# Designing an antibody Fv against a bacterial DUF5615 protein

The site on this bacterial DUF5615 domain-containing protein posed a problem of mixed chemistry. Leucine, valine and tryptophan side chains lay among charged residues, amides and accessible backbone. A binder had to cover the nonpolar patches without stranding the polar groups beside them.

The target, possibly one domain of a larger protein: MRIILDNCTPAPLRRHLVGHEVTLAAQRGWAALSNGDLIKVAESEFDLLITCDRNLRYQQNLTGRTIAILELGVQQWPDLKPLAPMVAQAVDTISPGQYLIILERE

The starting Fv: VH: QVQLVQSGAEVKKTGSSVKVSCKASGYDIAYYVMHWVRQAPGQALEWMGHFIDLVNKLKYNDKFKGRVTLTVDRSMSTAYMELSSLRSEDTAMYYCKTIIDNIDYWGQGTMVTVSS VL: DIVMTQSPDSLAVSLGERATINCKSSQSLFNPNTLIEFLTWYQQKPGQPPKLLIYWADERASGVPDRFSGSGSGTDFTLTISSLQAEDVAVYYCQNTLSEVNTFGQGTKVEIK

Predicted starting complex, target first:
Amino acid sequence: MRIILDNCTPAPLRRHLVGHEVTLAAQRGWAALSNGDLIKVAESEFDLLITCDRNLRYQQNLTGRTIAILELGVQQWPDLKPLAPMVAQAVDTISPGQYLIILERE
Amino acid sequence: QVQLVQSGAEVKKTGSSVKVSCKASGYDIAYYVMHWVRQAPGQALEWMGHFIDLVNKLKYNDKFKGRVTLTVDRSMSTAYMELSSLRSEDTAMYYCKTIIDNIDYWGQGTMVTVSS
Amino acid sequence: DIVMTQSPDSLAVSLGERATINCKSSQSLFNPNTLIEFLTWYQQKPGQPPKLLIYWADERASGVPDRFSGSGSGTDFTLTISSLQAEDVAVYYCQNTLSEVNTFGQGTKVEIK
Repeated sequence: MRIILDNCTPAPLRRHLVGHEVTLAAQRGWAALSNGDLIKVAESEFDLLITCDRNLRYQQNLTGRTIAILELGVQQWPDLKPLAPMVAQAVDTISPGQYLIILERE
Repeated sequence: QVQLVQSGAEVKKTGSSVKVSCKASGYDIAYYVMHWVRQAPGQALEWMGHFIDLVNKLKYNDKFKGRVTLTVDRSMSTAYMELSSLRSEDTAMYYCKTIIDNIDYWGQGTMVTVSS
Repeated sequence: DIVMTQSPDSLAVSLGERATINCKSSQSLFNPNTLIEFLTWYQQKPGQPPKLLIYWADERASGVPDRFSGSGSGTDFTLTISSLQAEDVAVYYCQNTLSEVNTFGQGTKVEIK
């Protein structure tokens, strides 16, 4: 899958998404974009957006978009790192247009 | 193959305007940031501003506020930088650049010479 | 705006010796969310556009020899050329890429001694 990480997602996460093509927003000059603008520039090229912004589902009209969204319930790398296997599994199974949330503990 | 090709050298009078073009190939110009950078002879690089056409995201260096206009014509795959009210200190090489996957692509530069 | 200050302004180094260039920013270039240091290094040879050397403080751009390395964090950054070659004679610039205004340092000229 072609995956875009927003500018609030810890960059080390990309090393745990083996078998996927992971791009950081900063790699495309998109680091300063709001999540709404990031989705617009990314949706034709990327299959999945990974974000730590918990407000995205309240701020954006996602109806009809094919880009999938994976929201992370933690923002700090030490808290996210133990969840990396769960994130990788969710990435492997997420479908077009799907919105999934990874919480710290199930 | 990503490439940026700029318009040719310009000689302008003080008080006039210049419009430099930057034609992009190998990608859709609307999706990526276009930066403009200038360099007066023997001087440091100076960032002028950037524009992302698809989302109308503009930022100018305040030093140039009111004199610089950045635009993109997506159908022509061309970015433009217009600098108005030219002064002799605006004599410089003007570059366009973009970033794709941490690879910088620079135009060849456009020399603009301002004389009275 | 974030002010970028390089030192020295010029540097003469013998072939095969280490060249060290410092860059100081007026504000931290660290993004605590992404964990990225948004500091970029460029090389510019006479009559050419700048060439990207290092991004995110310590990542070499594609095609850049491993004698070039970047280090530092926060407000203090260093570009190191471990064994200077003749083709490394150039002006080197640091740039802030954290803020929307991407300011450059004043440049450091590197010459063969």

All structures and binding effects described here came from computation, and none was measured. Binder residues are marked HC (heavy chain) or LC (light chain), numbered sequentially along each chain rather than by an antibody scheme. Unmarked residues belong to the target. Each design was made from, and compared with, the best so far, called the incumbent.

At the start, HC Tyr31 and HC Tyr32 lay around Trp30, while CDR-H2 covered Leu33 and the helix bearing Asp37, Lys40 and Val41. CDR-H3 engaged Gln27 and Arg28, and CDR-L1 ran along Asn7, Cys8, Ala11 and Pro12.

## Loop positions at the margins of contact

HC Ile100Val + LC Asn31Ile was expected to be a much weaker binder than the starting design. HC Ile100, in CDR-H3, had only grazed Gln27 and Arg28, as LC Asn31, in CDR-L1, had grazed Asn7. The new design had no reliable bound pose, so its contacts could not be read. Either change might have disturbed loop shape, but their effects could not be separated.

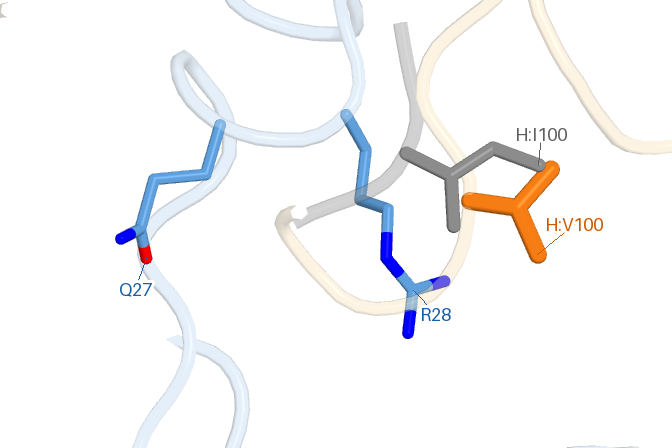
HC Ile100Val is shown near Gln27 and Arg28, with the old side chain gray, the new one orange and target residues blue. These views use one predicted model apiece and draw its polar contacts as dashes; the text goes by what most predictions agree on, which may be fewer bonds.

With LC Phe30Tyr + LC Asn31Ser, the Fv was expected to be a far weaker binder. LC Phe30 had made no consistent target contact, and LC Asn31 only its faint one with Asn7. These conservative CDR-L1 changes also left the pose uncertain, and the earlier contacts offered no explanation.

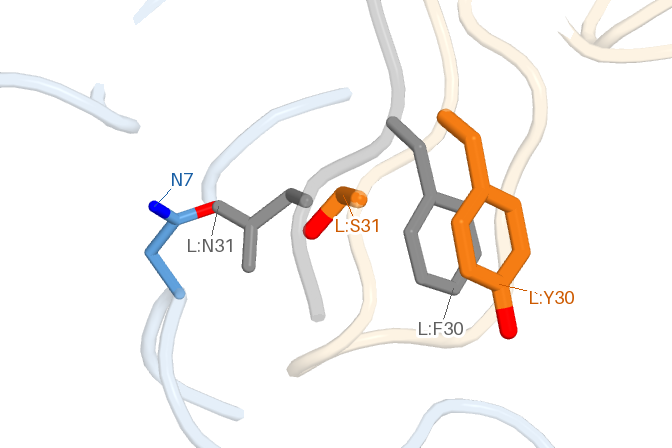
LC Phe30Tyr + LC Asn31Ser is shown with Asn7.

HC Asp53Pro gave a design expected to be a weaker binder. This CDR-H2 aspartate had no steady contact with the target, yet no dependable pose emerged without it. Proline restricts backbone rotation and lacks an amide hydrogen, so it may have distorted the loop carrying HC Leu54 and HC Val55. The starting design remained the incumbent.

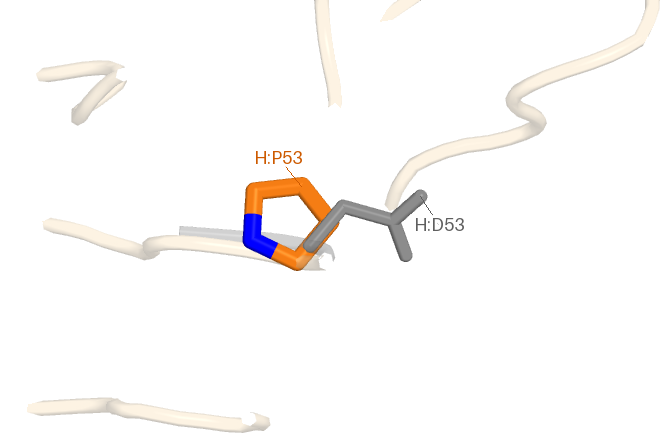
HC Asp53Pro is shown, with no target residue close enough to draw.

## The LC loops and the surface around Leu33

LC Trp56Phe + LC Leu98Val was expected to be a stronger binder and became the incumbent. In CDR-L2, the smaller ring rested against Leu24 and Gln27, as tryptophan had. LC position 98, in CDR-L3, had no steady contact before or after. LC Glu59 gained a salt bridge to Arg14, perhaps because the light chain settled differently.

There were apparent costs. HC Tyr32 lost its hydrogen bond to Arg28, while HC Asp101 lost its backbone bond to Gln27 and its packing on Arg28, and approached the like-charged Glu45. The benefit could be assigned only to the pair of changes.

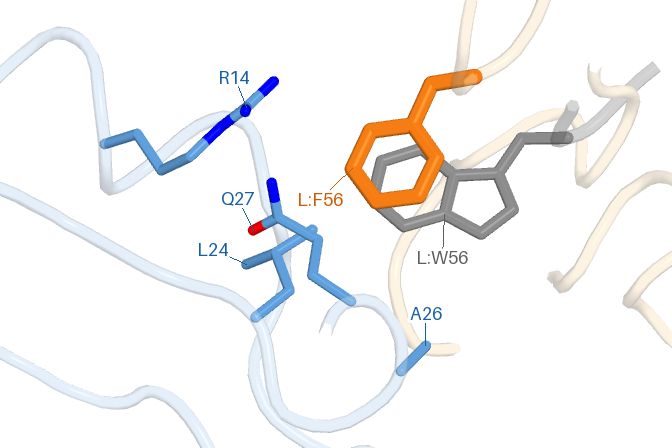
LC Trp56Phe is shown with Arg14, Leu24, Ala26 and Gln27.

The design carrying HC Lys57Pro was expected to be a much weaker binder. The lysine had lain against Leu33, and with proline no trustworthy pose was found. Lost packing may have mattered, but so may the backbone constraint, since proline had also fared poorly earlier in CDR-H2.

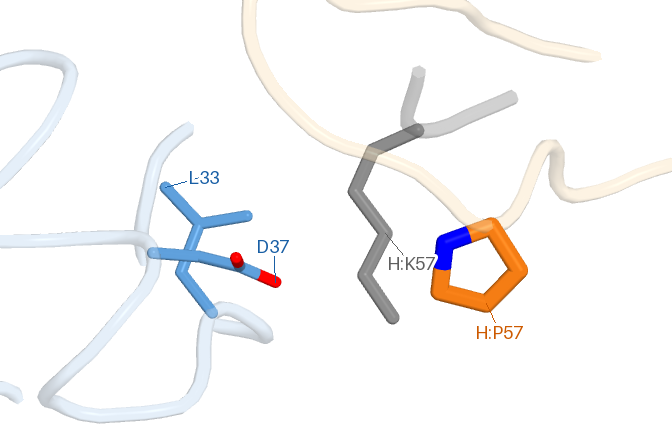
HC Lys57Pro is shown beside Leu33 and Asp37.

LC Thr34Ser was expected to be a much stronger binder and took over as incumbent. The CDR-L1 threonine had packed on Asn7 and formed a backbone-to-backbone hydrogen bond with Ala11. Serine kept both interactions and added backbone and side-chain hydrogen bonding with Asn7. Removing a methyl group while keeping the hydroxyl probably let the loop fit this polar stretch more closely. LC Asn33 also bonded to Gln75 through a backbone group, LC Phe38 reached Ala31, and HC Tyr32 regained its bond to Arg28.

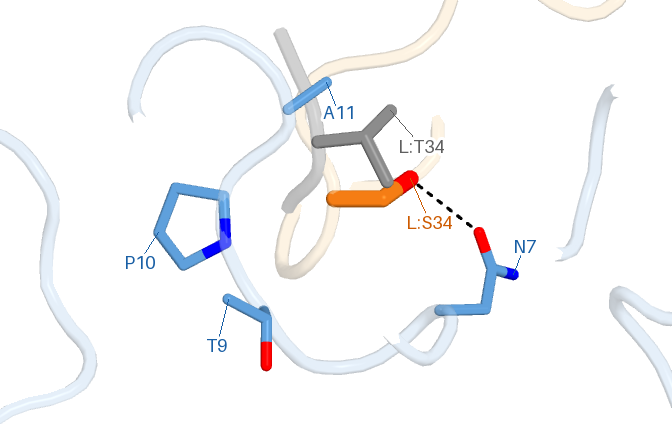
LC Thr34Ser is shown with Asn7, Thr9, Pro10 and Ala11.

HC Val33Phe, in CDR-H1, produced a design expected to be a stronger binder, and it was carried forward. Valine had scarcely reached Arg28 and Gly29, whereas phenylalanine packed on Leu33. The larger ring plausibly covered that nonpolar side chain better than HC Ile52 and HC Lys57, which both stopped packing there. HC Tyr32 lost its hydrogen bond to Glu45, and LC Asn33 gained one to Gln75.

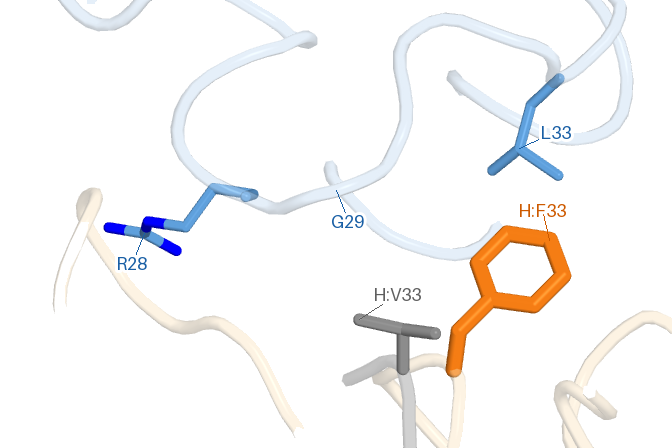
HC Val33Phe is shown with Arg28, Gly29 and Leu33.

LC Asn31Arg was expected to be a comparable binder, so the incumbent stayed. Arginine made no steady contact where asparagine had brushed Asn7. LC Ser34 lost a hydrogen bond and packing with Asn7, perhaps offset by HC Phe33 reaching Ala32 and HC Ile52 returning to Leu33. Asparagine was thus dispensable in this background, which cautioned against blaming its removal alone for the earlier paired changes' results.

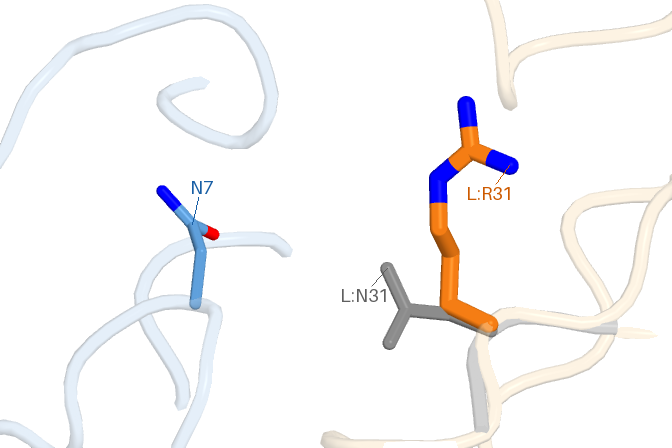
LC Asn31Arg is shown near Asn7.

## HC side chains facing Gln27 and the Asp37–Val41 helix

After HC Ile99Thr, the Fv was expected to be neither a stronger nor a weaker binder, and the change was not kept. Both side chains at this CDR-H3 position merely skimmed Gln27, Arg28 and Gly29. The new hydroxyl found no target partner, and renewed packing of HC Ile52 on Leu33 brought no evident benefit.

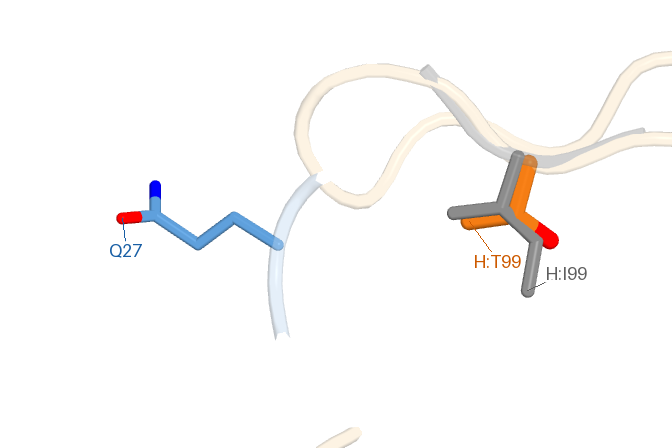
HC Ile99Thr is shown near Gln27.

HC Val55Ala was expected to be about as strong a binder as the incumbent, which remained. This CDR-H2 valine had packed on Asp37 and Lys40. Alanine touched only Asp37, while HC Ile52 again met Leu33. Nonpolar contact with these charged helix residues seemed to contribute little.

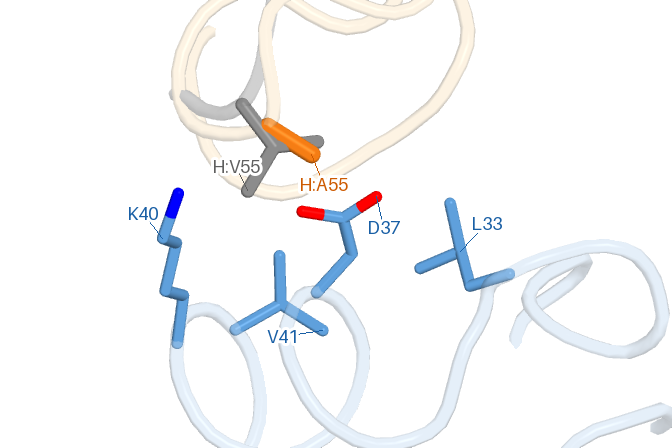
HC Val55Ala is shown with Leu33, Asp37, Lys40 and Val41.

HC Val55Leu was expected to be an equally strong binder and was also set aside. Leucine retained Asp37 and Lys40 and extended to Leu33 and Val41. Since neither shrinking nor enlarging the aliphatic side chain mattered, this position probably lay at a tolerant rim, where extra contact added little.

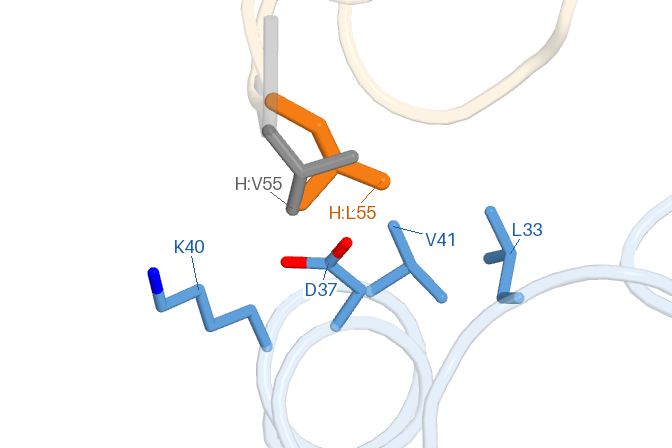
HC Val55Leu is shown with Leu33, Asp37, Lys40 and Val41.

The combination HC Val55Tyr + HC Asn102Ser was expected to be a far weaker binder. Tyrosine kept valine's contacts, packed on Val41 and hydrogen-bonded to its backbone. In CDR-H3, serine preserved the backbone bond to Gln27 but lost asparagine's packing against it. That loss may have been costly, or the aromatic ring may have exceeded what the rim could accommodate. Neither change was tested alone.

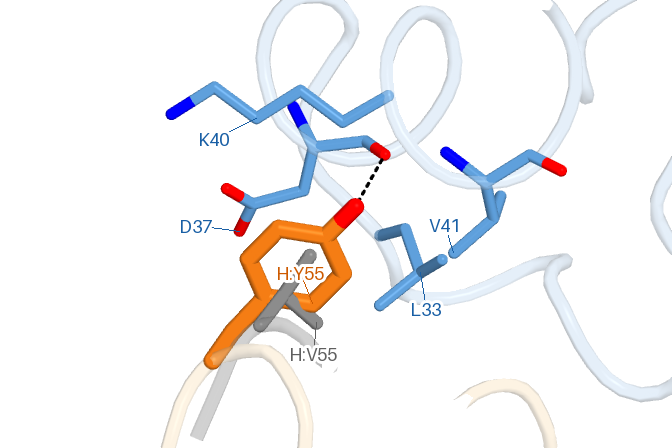
HC Val55Tyr is shown with Leu33, Asp37, Lys40 and Val41.

## Contacts around Asn7, Gln27 and Leu33

LC Ser34Lys + LC Phe56Trp was expected to be a much weaker binder. Lysine packed on Asn7 and Thr9 and bonded to the backbone of Asp6 and Thr9, but serine's hydrogen bonds to Asn7 and Ala11 disappeared. The restored tryptophan lay on Leu24 and Gln27, whereas phenylalanine had by then settled on Ala26 and Gln27.

LC Ile36 lost Ala11, LC Phe38 lost Ala31, and LC Asn33 switched its hydrogen bond from Gln75 to Gln76. This pattern suggested that the long lysine displaced CDR-L1, although tryptophan may have shared responsibility.

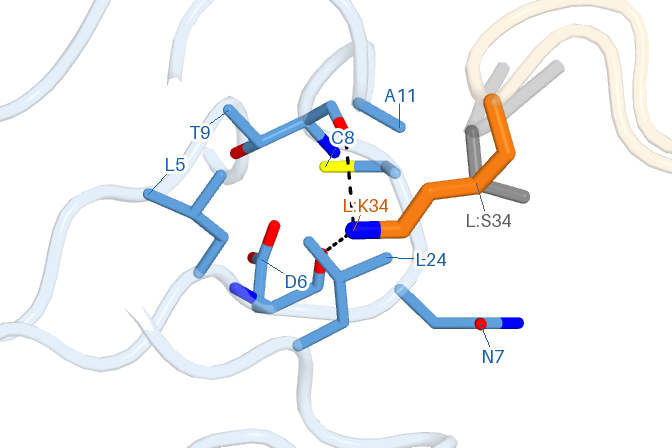
LC Ser34Lys is shown with Asp6, Asn7, Thr9 and Ala11.

HC Ile99Val yielded a design expected to be a similar binder, leaving the incumbent in place. Valine still grazed Gln27 and Arg28, though no longer Gly29. As with threonine, there appeared to be little contact to lose.

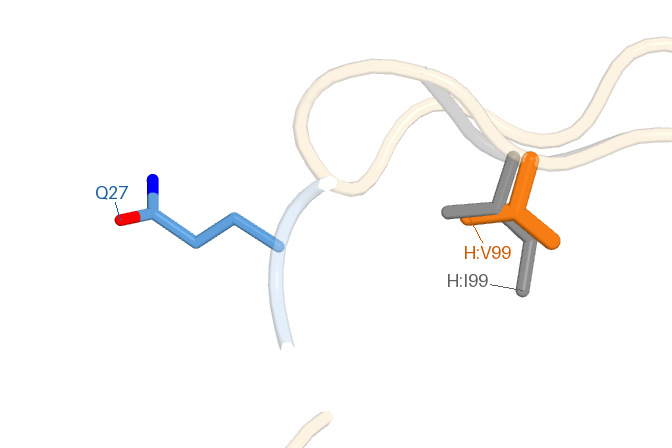
HC Ile99Val is shown near Gln27.

With HC Ile52Leu, the Fv was expected to be much the same binder as before, and the change was not adopted. The CDR-H2 isoleucine had only faintly touched Trp30, Leu33 and Val41, while leucine packed on the latter two. The added contact may have been redundant, because HC Phe33 and HC Leu54 already covered them.

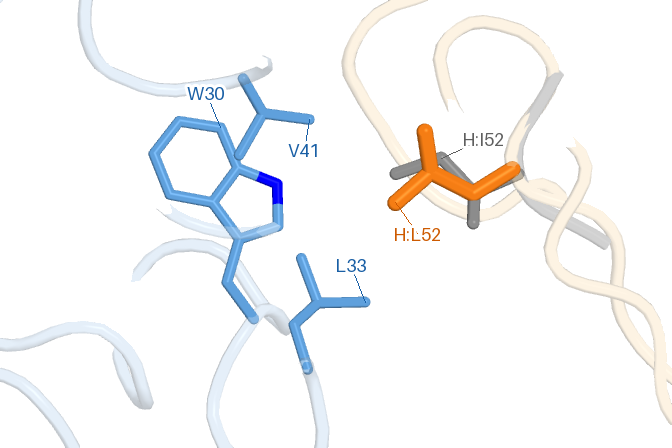
HC Ile52Leu is shown with Trp30, Leu33 and Val41.

## What this target wants from a binder

The best design carried HC Val33Phe + LC Thr34Ser + LC Trp56Phe + LC Leu98Val. It had a confidently modelled interface and was expected to be a much stronger binder than the starting Fv.

Its sequence: VH: QVQLVQSGAEVKKTGSSVKVSCKASGYDIAYYFMHWVRQAPGQALEWMGHFIDLVNKLKYNDKFKGRVTLTVDRSMSTAYMELSSLRSEDTAMYYCKTIIDNIDYWGQGTMVTVSS VL: DIVMTQSPDSLAVSLGERATINCKSSQSLFNPNSLIEFLTWYQQKPGQPPKLLIYFADERASGVPDRFSGSGSGTDFTLTISSLQAEDVAVYYCQNTVSEVNTFGQGTKVEIK

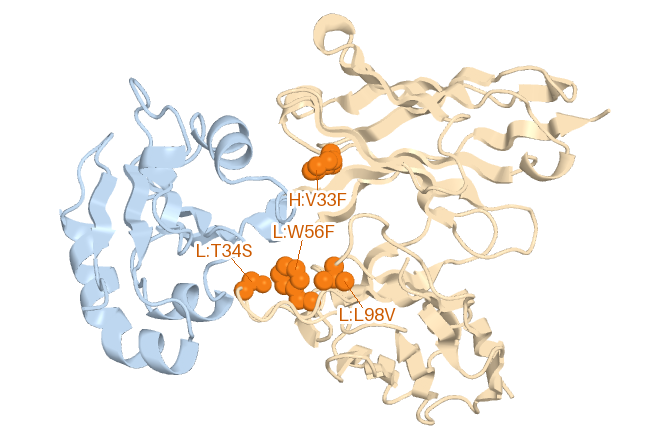
The final complex is shown with the target pale blue, the binder pale orange and side chains that differ from the start as orange spheres.

The predictions most clearly favored a small hydroxyl side chain at LC 34, allowing hydrogen bonds with Asn7 and Ala11, and an aromatic ring at HC 33 to cover Leu33. They also favored phenylalanine at LC 56, beside Ala26 and Gln27, though only as tested together with LC Val98.

The modelled interface further rested on HC Tyr31 and HC Tyr32 around Trp30 and Arg28, and on HC Asp101 and HC Asn102 bonding to the backbone of Gln27. The acidic HC Asp101 and LC Glu59 paired with Arg28 and Arg14, respectively, and LC Asn33 bonded to Gln75. HC Leu54, LC Leu35, LC Ile36 and LC Phe38 supplied nonpolar packing. None of these was varied alone.

HC 52, HC 55 and HC 99 tolerated modest substitutions without predicted gain. The predictions argued against proline at HC 53 or HC 57. With less certainty about the individual causes, they also disfavored the paired changes that put lysine at LC 34, shortened HC Asn102, or altered LC Phe30 or HC Ile100. Overall, they favored a close polar fit at Asn7 and aromatic cover for Leu33 over additional contact at the rim.